# A nanobody against the DRBM domain of ribonuclease 3

The surface this nanobody covers has two parts, a stretch of beta sheet and a neighboring helical face. Both belong to the DRBM (double-stranded RNA-binding motif) domain of ribonuclease 3 from Pseudomonas putida. Every structure and binding outcome described here is a computational prediction, not a measurement.

Target sequence: DPKTRLQEFLQSRSCELPRYEVVDIQGEPHCRTFFVECEVVLLNNKSRGQGVSRRIAEQVAAASALIALGV

Starting nanobody: QLQLQESGPGLVKPSETLSLTCTVSGGSIDNSFYVWGWIRQPPGKGLEWIGHIFFGENTKYNPSLENRVTISVDTSKNQFSLKLSSVTAADTAVYYCARGTVTVSGSVTFDVRGQGTLVTVSS

Predicted structure:
């Protein structure tokens, strides 16, 4: 689970937890895409993810943050 | 509707640099929710990933090509490009530009691609 991995990595560095925000939702009610930004203090830019649910979009944003961190 | 169109020379001489441009329309290359990449298909073979640029982040390249490939972005023209140096006949292929997304596993899945352009490496 990339959210768990990101949280554990940040806690191991004594950093605050990541912050997630849904910044857009597109599509019909039965076929929505959620767009999430993830703010990590160790990164200059927010990471981003999208998915068919808020949870999946947050997981993708966390995976993107881990890529940016080199983890 | 998002569309990607490859452009560049169809014939390149051995040892020279293959250079292609992808023009994006119906969407913005500035969109940080997507990655932008290149794949190719040699005659009679499967698709081969060349590389991609995670917008605002680092490029990633196929290790077999990484010392010869450069991918870059020109946001003012809504374009991204491929340069592959020191080409040989093995680089003859249909080249596609593509848009992708990051998965929960951290891999990239390409969901929109161009029509493709044949590049032949020949004397």
């Amino acid at each position: 689970d990339p959210k768990t991995r990101l949280q554990e990595f940040l806690q191991s560095r004594s950093c605050e937890l990541p912050r997630y925000e849904v910044v857009d939702i597109q599509g019909e009610p039965h076929c929505r895409t959620f767009f999430v930004e993830c703010e990590v203090v160790l990164l200059n830019n927010k990471s981003r993810g999208q998915g068919v649910s808020r949870r999946i979009a947050e997981q993708v944003a966390a995976a993107s943050a881990l890529i940016a961190l080199g983890v | 509707q998002l569309q990607l169109q490859e452009s560049g020379p169809g014939l390149v001489k051995p040892s020279e640099t293959l250079s292609l441009t992808c023009t994006v329309s119906g969407g913005s290359i500035d969109n940080s929710f997507y990655v932008w990449g290149w794949i190719r298909q040699p005659p009679g073979k499967g698709l081969e990933w060349i590389g991609h640029i995670f917008f605002g982040e680092n490029t990633k390249y196929n290790p077999s090509l990484e010392n010869r490939v450069t991918i870059s972005v020109d946001t003012s023209k809504n374009q991204f490009s491929l340069k592959l140096s020191s080409v040989t006949a093995a680089d003859t292929a249909v080249y596609y530009c593509a848009r992708g997304t990051v998965t929960v596993s951290g891999s990239v899945t390409f969901d929109v691609r161009g029509q493709g352009t044949l590049v032949t490496v020949s004397s």

Numbering runs sequentially along each chain, without an antibody scheme. On the sheet, the binder's CDR1 loop sets Phe33 against target Val23, Phe35, Val36, Arg48 and Gly49, with a backbone hydrogen bond to Gln50. Binder Ser32 touches and hydrogen-bonds to target Arg48, while binder Tyr34 rests on target Gln50. On the helical face, Val102 and Val104 of CDR3 meet target Val60 and Gln59, respectively.

Each mutant is made from, and compared with, the best design so far, called the template. All mutations are in the binder.

## CDR1 and the sheet

Problem: What does Phe33Gln do in CDR1?

Solution: The mutant ranks far lower. Phenylalanine lays a flat, nonpolar ring across the target's strands, whereas with glutamine the binder cannot be placed reliably. A flexible, polar side chain is probably a poor cover for this patch.

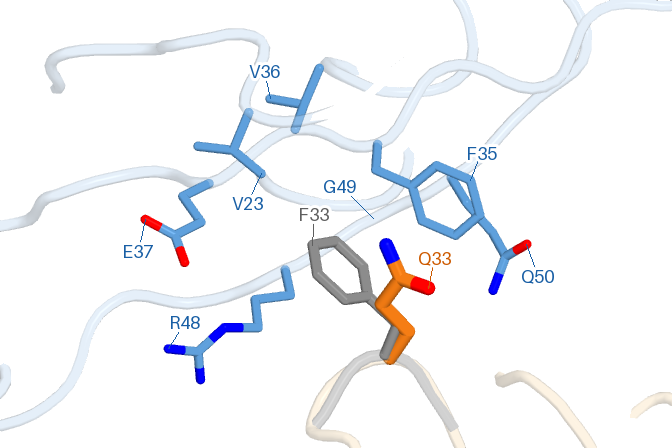
Phe33Gln overlaid on the template's pose near target Val23, Phe35 and Arg48, with the old side chain gray, the new one orange and target residues blue. Here and below, any dashes link polar atoms that lie close in one sampled model; a bond that most other predictions lack is treated as absent in the text.

Problem: How do Ser32Glu and Phe33Tyr fare together?

Solution: They rank far lower, with no dependable binding pose. Glutamate could in principle replace serine's hydrogen bond to target Arg48 with a salt bridge, and tyrosine keeps an aromatic ring. The longer acid or the added hydroxyl may fit badly, but their effects cannot be separated.

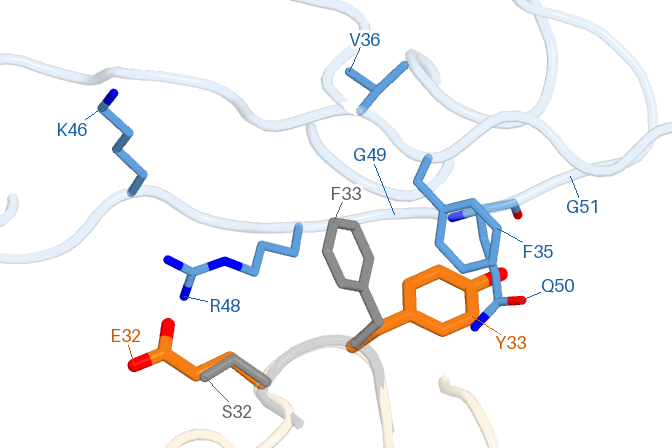
Ser32Glu and Phe33Tyr overlaid on the template's pose, beside target Phe35, Lys46 and Arg48.

Problem: What if Phe33Gln comes with Thr103Val in CDR3?

Solution: This pair also ranks far lower. Binder Thr103 only grazes target Val60 and Ala63, and making it nonpolar does not restore a convincing pose. Phe33Gln alone is enough to cause such a drop.

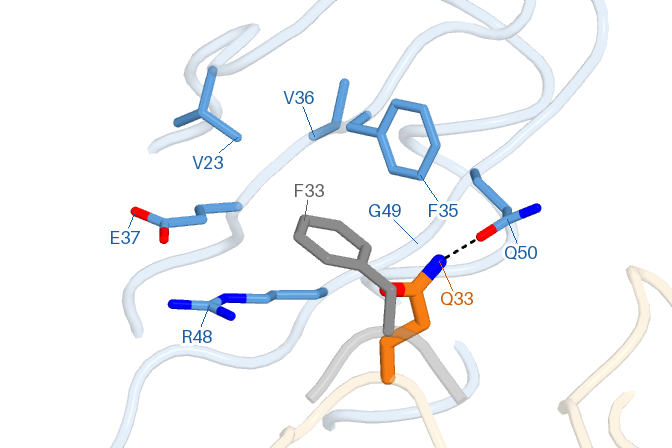
Phe33Gln among target Val23, Phe35, Val36 and Arg48.

Problem: Where do Phe33Leu and Tyr34Ala leave the design?

Solution: Far lower in rank, and without a settled pose. Leucine is hydrophobic but lacks the broad ring that lies on the sheet, and alanine removes most of the side chain resting on target Gln50. Either loss could be responsible.

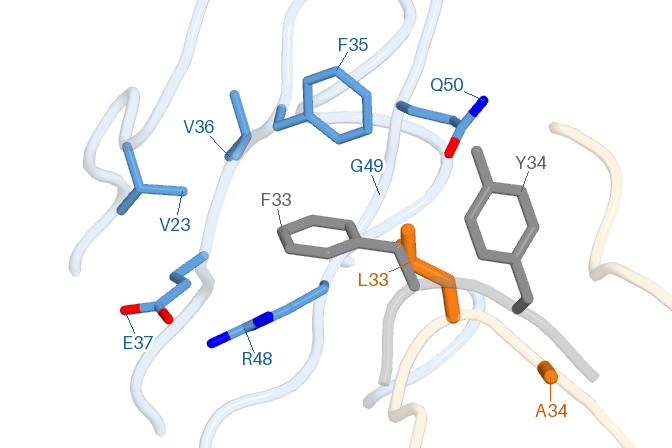
Phe33Leu and Tyr34Ala with target Phe35, Arg48 and Gln50.

## The loops across helix and sheet

Problem: What comes of combining Glu57Arg in CDR2 with Val102Leu and Thr109Arg in CDR3?

Solution: The rank hardly moves, so the starting design remains the template. Where valine meets target Val60, leucine also reaches Ala63, Ser64 and Ile67. Binder positions 57 and 109 make no lasting contact before or after. The contacts do not explain why the wider packing brings no gain.

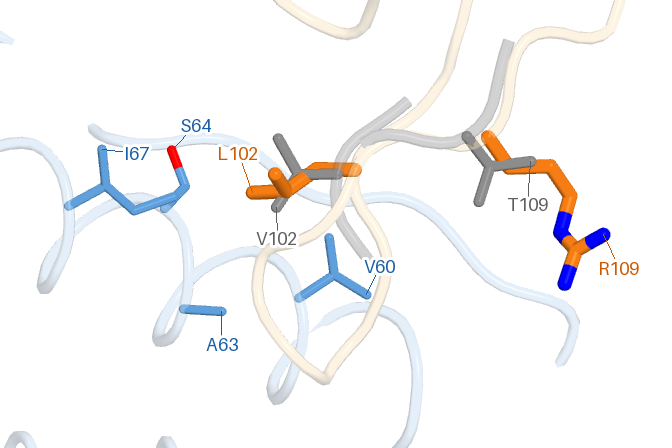
Val102Leu and Thr109Arg, shown with target Val60, Ala63, Ser64 and Ile67.

Problem: How does the binder respond to Phe33Pro plus Phe54Gly in CDR2?

Solution: It ranks far lower, and its position on the target becomes uncertain. Proline removes the ring from the sheet and constrains a backbone that hydrogen-bonds to target Gln50. Binder Phe54 only brushes target Ser64, though glycine there might also loosen CDR2.

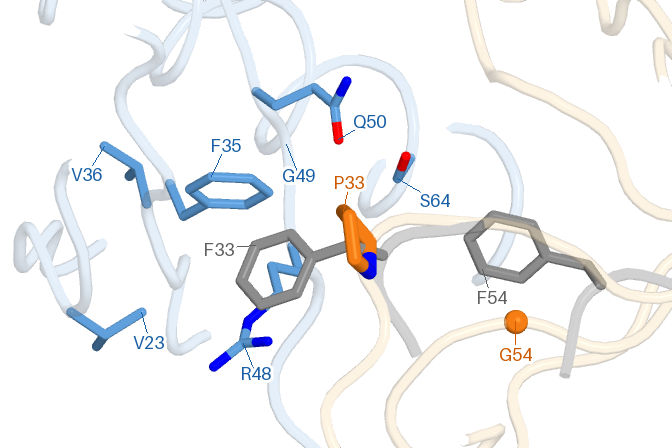
Phe33Pro and Phe54Gly with target Phe35, Gln50 and Ser64.

Problem: What is the effect of Tyr34Trp alone?

Solution: The mutant ranks about level with the template and is not kept. Tryptophan leans on target Gln50 just as tyrosine does, suggesting that either ring can do this job.

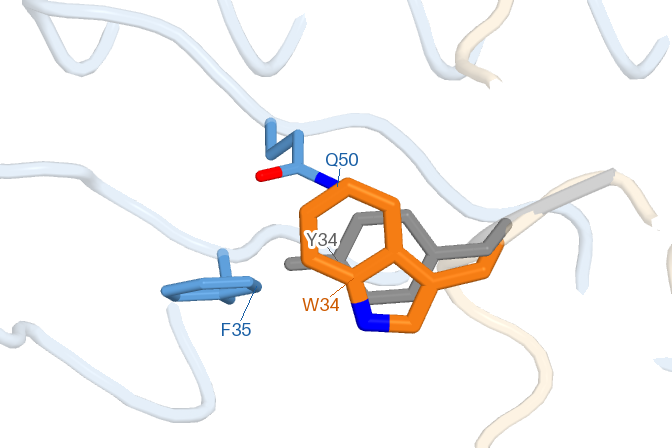
Tyr34Trp beside target Phe35 and Gln50.

Problem: What happens when Phe33Tyr joins Thr101Asn and Thr103Asp in CDR3?

Solution: The result ranks far lower, and no clear pose emerges. In the template, Thr101 lightly touches target Gln50, and Thr103 skims target Val60 and Ala63, nonpolar neighbors that may disfavor aspartate. Both mutants carrying Tyr33 have fallen sharply, which casts suspicion on its hydroxyl, although neither isolates it.

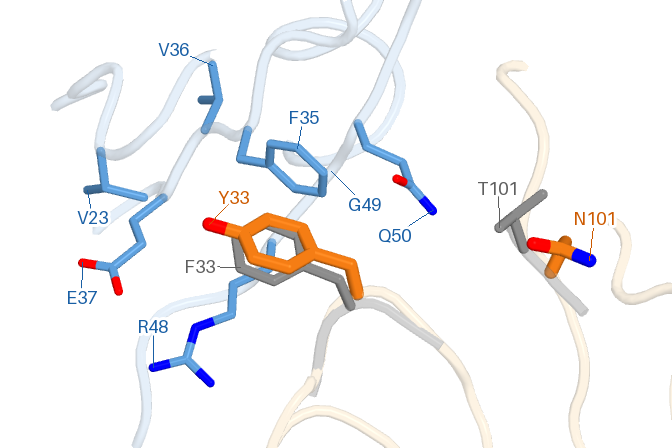
Phe33Tyr and Thr101Asn near target Phe35, Arg48 and Gln50.

Problem: How do Gly56Leu in CDR2 and Val102Gln compare with the template?

Solution: They rank far lower, leaving no trustworthy pose. Glutamine brings a polar amide to the spot where valine meets hydrophobic target Val60. Leucine adds bulk where glycine sits at the edge of target Asn45. Either a polarity mismatch or crowding is plausible.

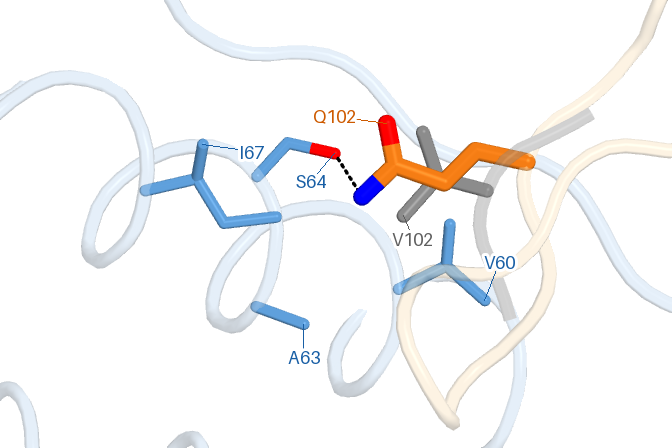
Val102Gln facing target Val60, Ala63, Ser64 and Ile67.

Problem: What about Phe55Asn in CDR2, together with Val102Leu and Thr109Arg?

Solution: This mutant ranks higher, and all three mutations enter the template. Leu102 again extends from target Val60 to Ala63, Ser64 and Ile67. Asn55 grazes target Ser64, where phenylalanine had no stable contact, and Arg109 still has no regular partner. Elsewhere, binder Phe54 settles against target Ser64, and binder Thr101 against target Gln50.

The earlier mutant with Leu102 and Arg109 only drew level, so the difference appears to lie in gaining Asn55, retaining Glu57, or both.

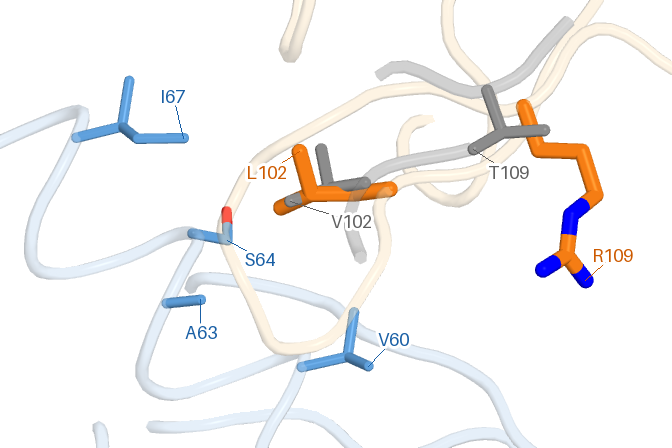
Val102Leu and Thr109Arg, with target Val60, Ala63, Ser64 and Ile67 in view.

Problem: What follows from Ser32Arg, Leu102Ile and Val104Thr?

Solution: The rank is essentially unchanged, and the template stays. Arg32 still touches target Arg48 but trades a hydrogen bond for a close approach of positive charges. Ile102 holds target Val60 and Ile67 while giving up Ala63 and Ser64. Thr104 keeps target Gln59 but loses Pro2, which valine reaches in this template. New hydrogen bonds, from binder Asn55 to target Arg48 and binder Glu57 to target Asn45, may offset these losses.

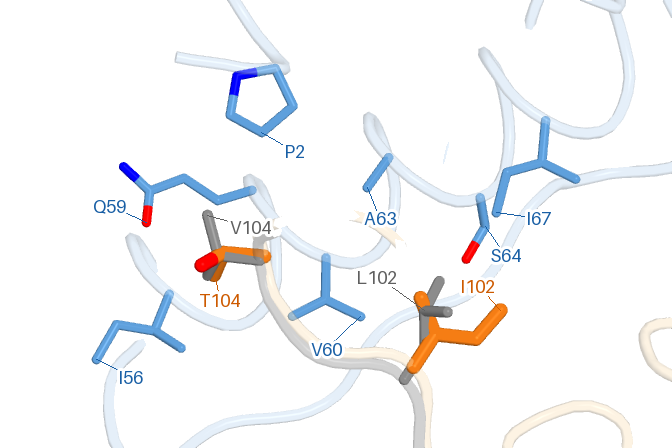
Leu102Ile and Val104Thr with target Pro2, Gln59, Val60 and Ile67.

## Around target Gln50

Problem: How does the current template take Phe33Thr?

Solution: With this single mutation it ranks far lower and no longer docks convincingly. Threonine is short, branched and partly polar, so it probably cannot span the sheet from target Val23 to Gly49 as the ring does.

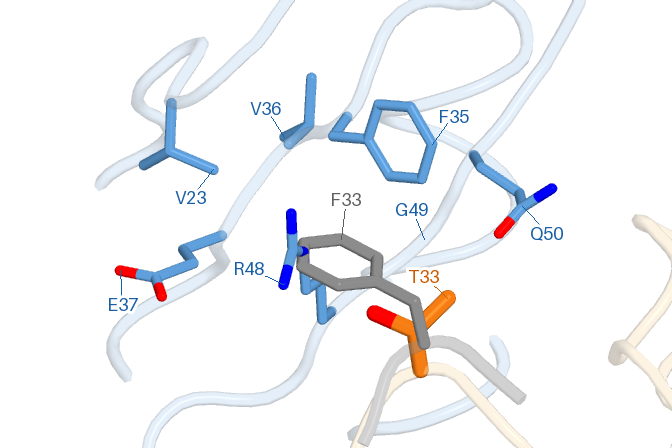
Phe33Thr near target Val23, Phe35, Arg48 and Gly49.

Problem: What does Thr101Ile do in CDR3?

Solution: It ranks higher and is carried forward. Both side chains lie against target Gln50, so the partner is unchanged. Isoleucine retains threonine's branching but is larger and has no hydroxyl, which may let it fit more snugly along the glutamine's carbon stem.

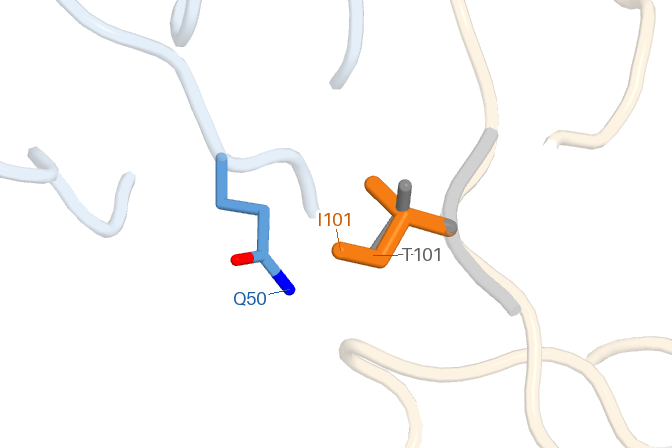
Thr101Ile next to target Gln50.

Problem: Where does a mutant with Tyr34Leu in CDR1 and Gly106Leu in CDR3 land?

Solution: It ranks far lower. Leu106 presses against target Ala63 and Ile67, where glycine only brushed Ile67. However, Leu34 keeps just a faint touch on target Gln50, and binder Phe33 loses its backbone hydrogen bond to that residue. The disturbance in CDR1 may outweigh the added packing, though replacing glycine could itself shift the binder.

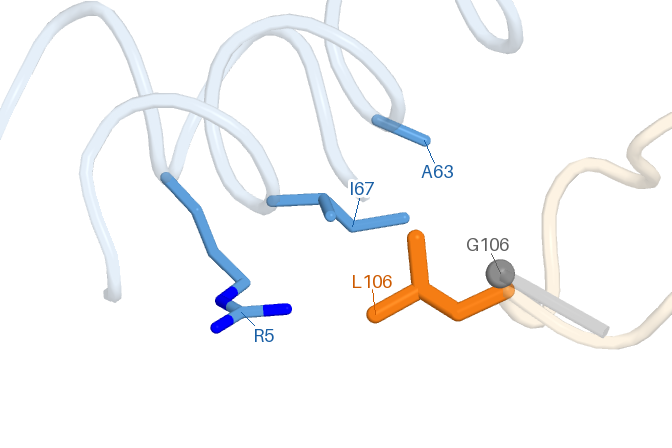
Gly106Leu with target Arg5, Ala63 and Ile67.

## CDR1 and CDR2, from target Arg48 to Ile67

Problem: What results from pairing Phe33Trp with Asn58Ile in CDR2?

Solution: The pair ranks higher and joins the template. Tryptophan preserves phenylalanine's sheet contacts and the backbone hydrogen bond to target Gln50, and its larger ring also reaches Glu37. Ile58 meets target Ile67 as asparagine did, now matching one hydrophobic side chain with another. Either mutation could supply the gain, which comes even though binder Tyr34 stops packing against target Gln50.

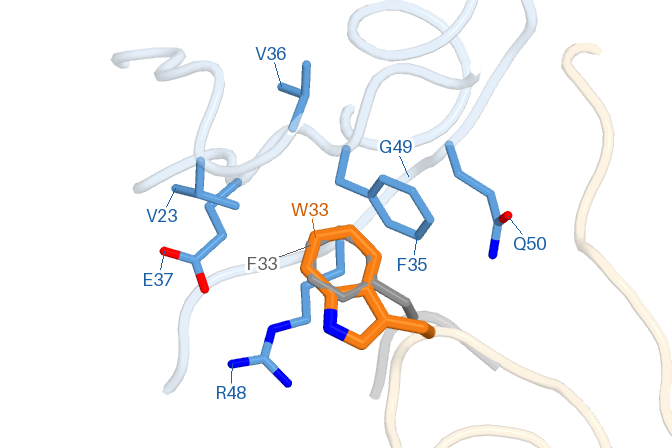
Phe33Trp among target Val23, Phe35, Glu37 and Arg48.

Problem: How do Ser32Asp and Phe54Glu affect the design?

Solution: It ranks far lower, with no credible pose. In the template, Ser32 hydrogen-bonds to target Arg48, and Phe54 covers target Ser64 and Ile67. Putting a charge in place of that ring is likely to be costly, and aspartate may not reproduce serine's geometry, but neither is tested alone.

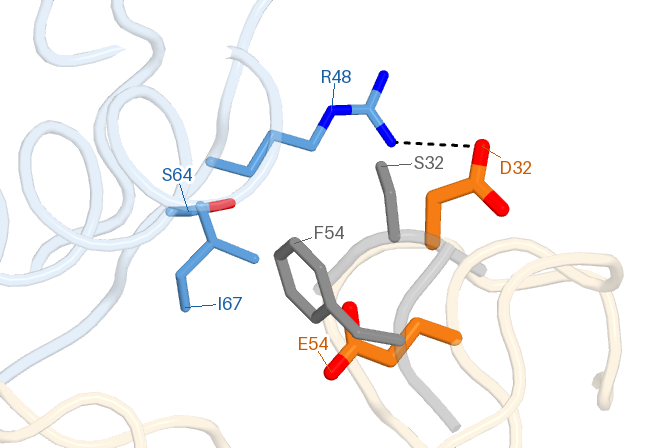
Ser32Asp and Phe54Glu with target Arg48, Ser64 and Ile67.

## The whole interface

The best design carries Phe33Trp, Phe55Asn, Asn58Ile, Thr101Ile, Val102Leu and Thr109Arg. It ranks far higher than the starting nanobody, and its interface is predicted with moderate confidence.

Final sequence: QLQLQESGPGLVKPSETLSLTCTVSGGSIDNSWYVWGWIRQPPGKGLEWIGHIFNGEITKYNPSLENRVTISVDTSKNQFSLKLSSVTAADTAVYYCARGILTVSGSVRFDVRGQGTLVTVSS

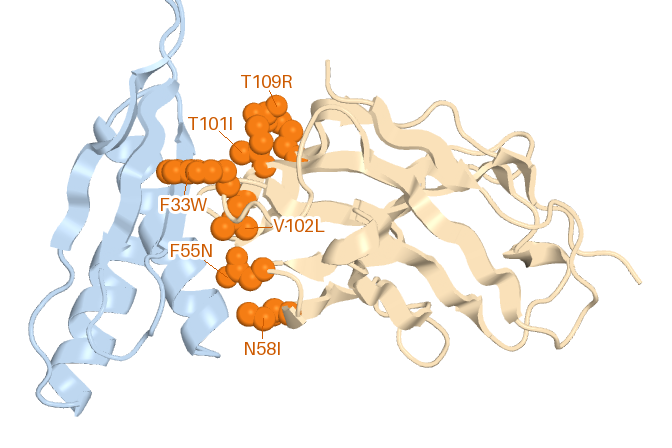
The final complex, with the target pale blue, the binder pale orange and side chains that differ from the start as orange spheres.

On the sheet, the predictions favor a large, mostly nonpolar ring at binder position 33, either phenylalanine or tryptophan, with its backbone hydrogen bond to target Gln50 intact. Nearby, they favor isoleucine over threonine at binder position 101 and accept tyrosine or tryptophan at 34. Binder Ser32 supplies a hydrogen bond to target Arg48.

On the helical face, the favored design is largely hydrophobic. Binder Leu102 spans target Val60, Ala63, Ser64 and Ile67, binder Phe54 and Ile58 converge on target Ile67, and binder Val104 meets target Pro2 and Gln59. Asn55 and Arg109 are retained in the binder without separate evidence of benefit.

The clearest things to avoid are glutamine and threonine at binder position 33. With less certainty, because the mutations come in combinations, the predictions also disfavor tyrosine, leucine or proline there, acids at 32, loss of the ring at 34 or 54, and glutamine at 102. Above all, they favor designs that cover the helix while keeping CDR1 seated on the sheet.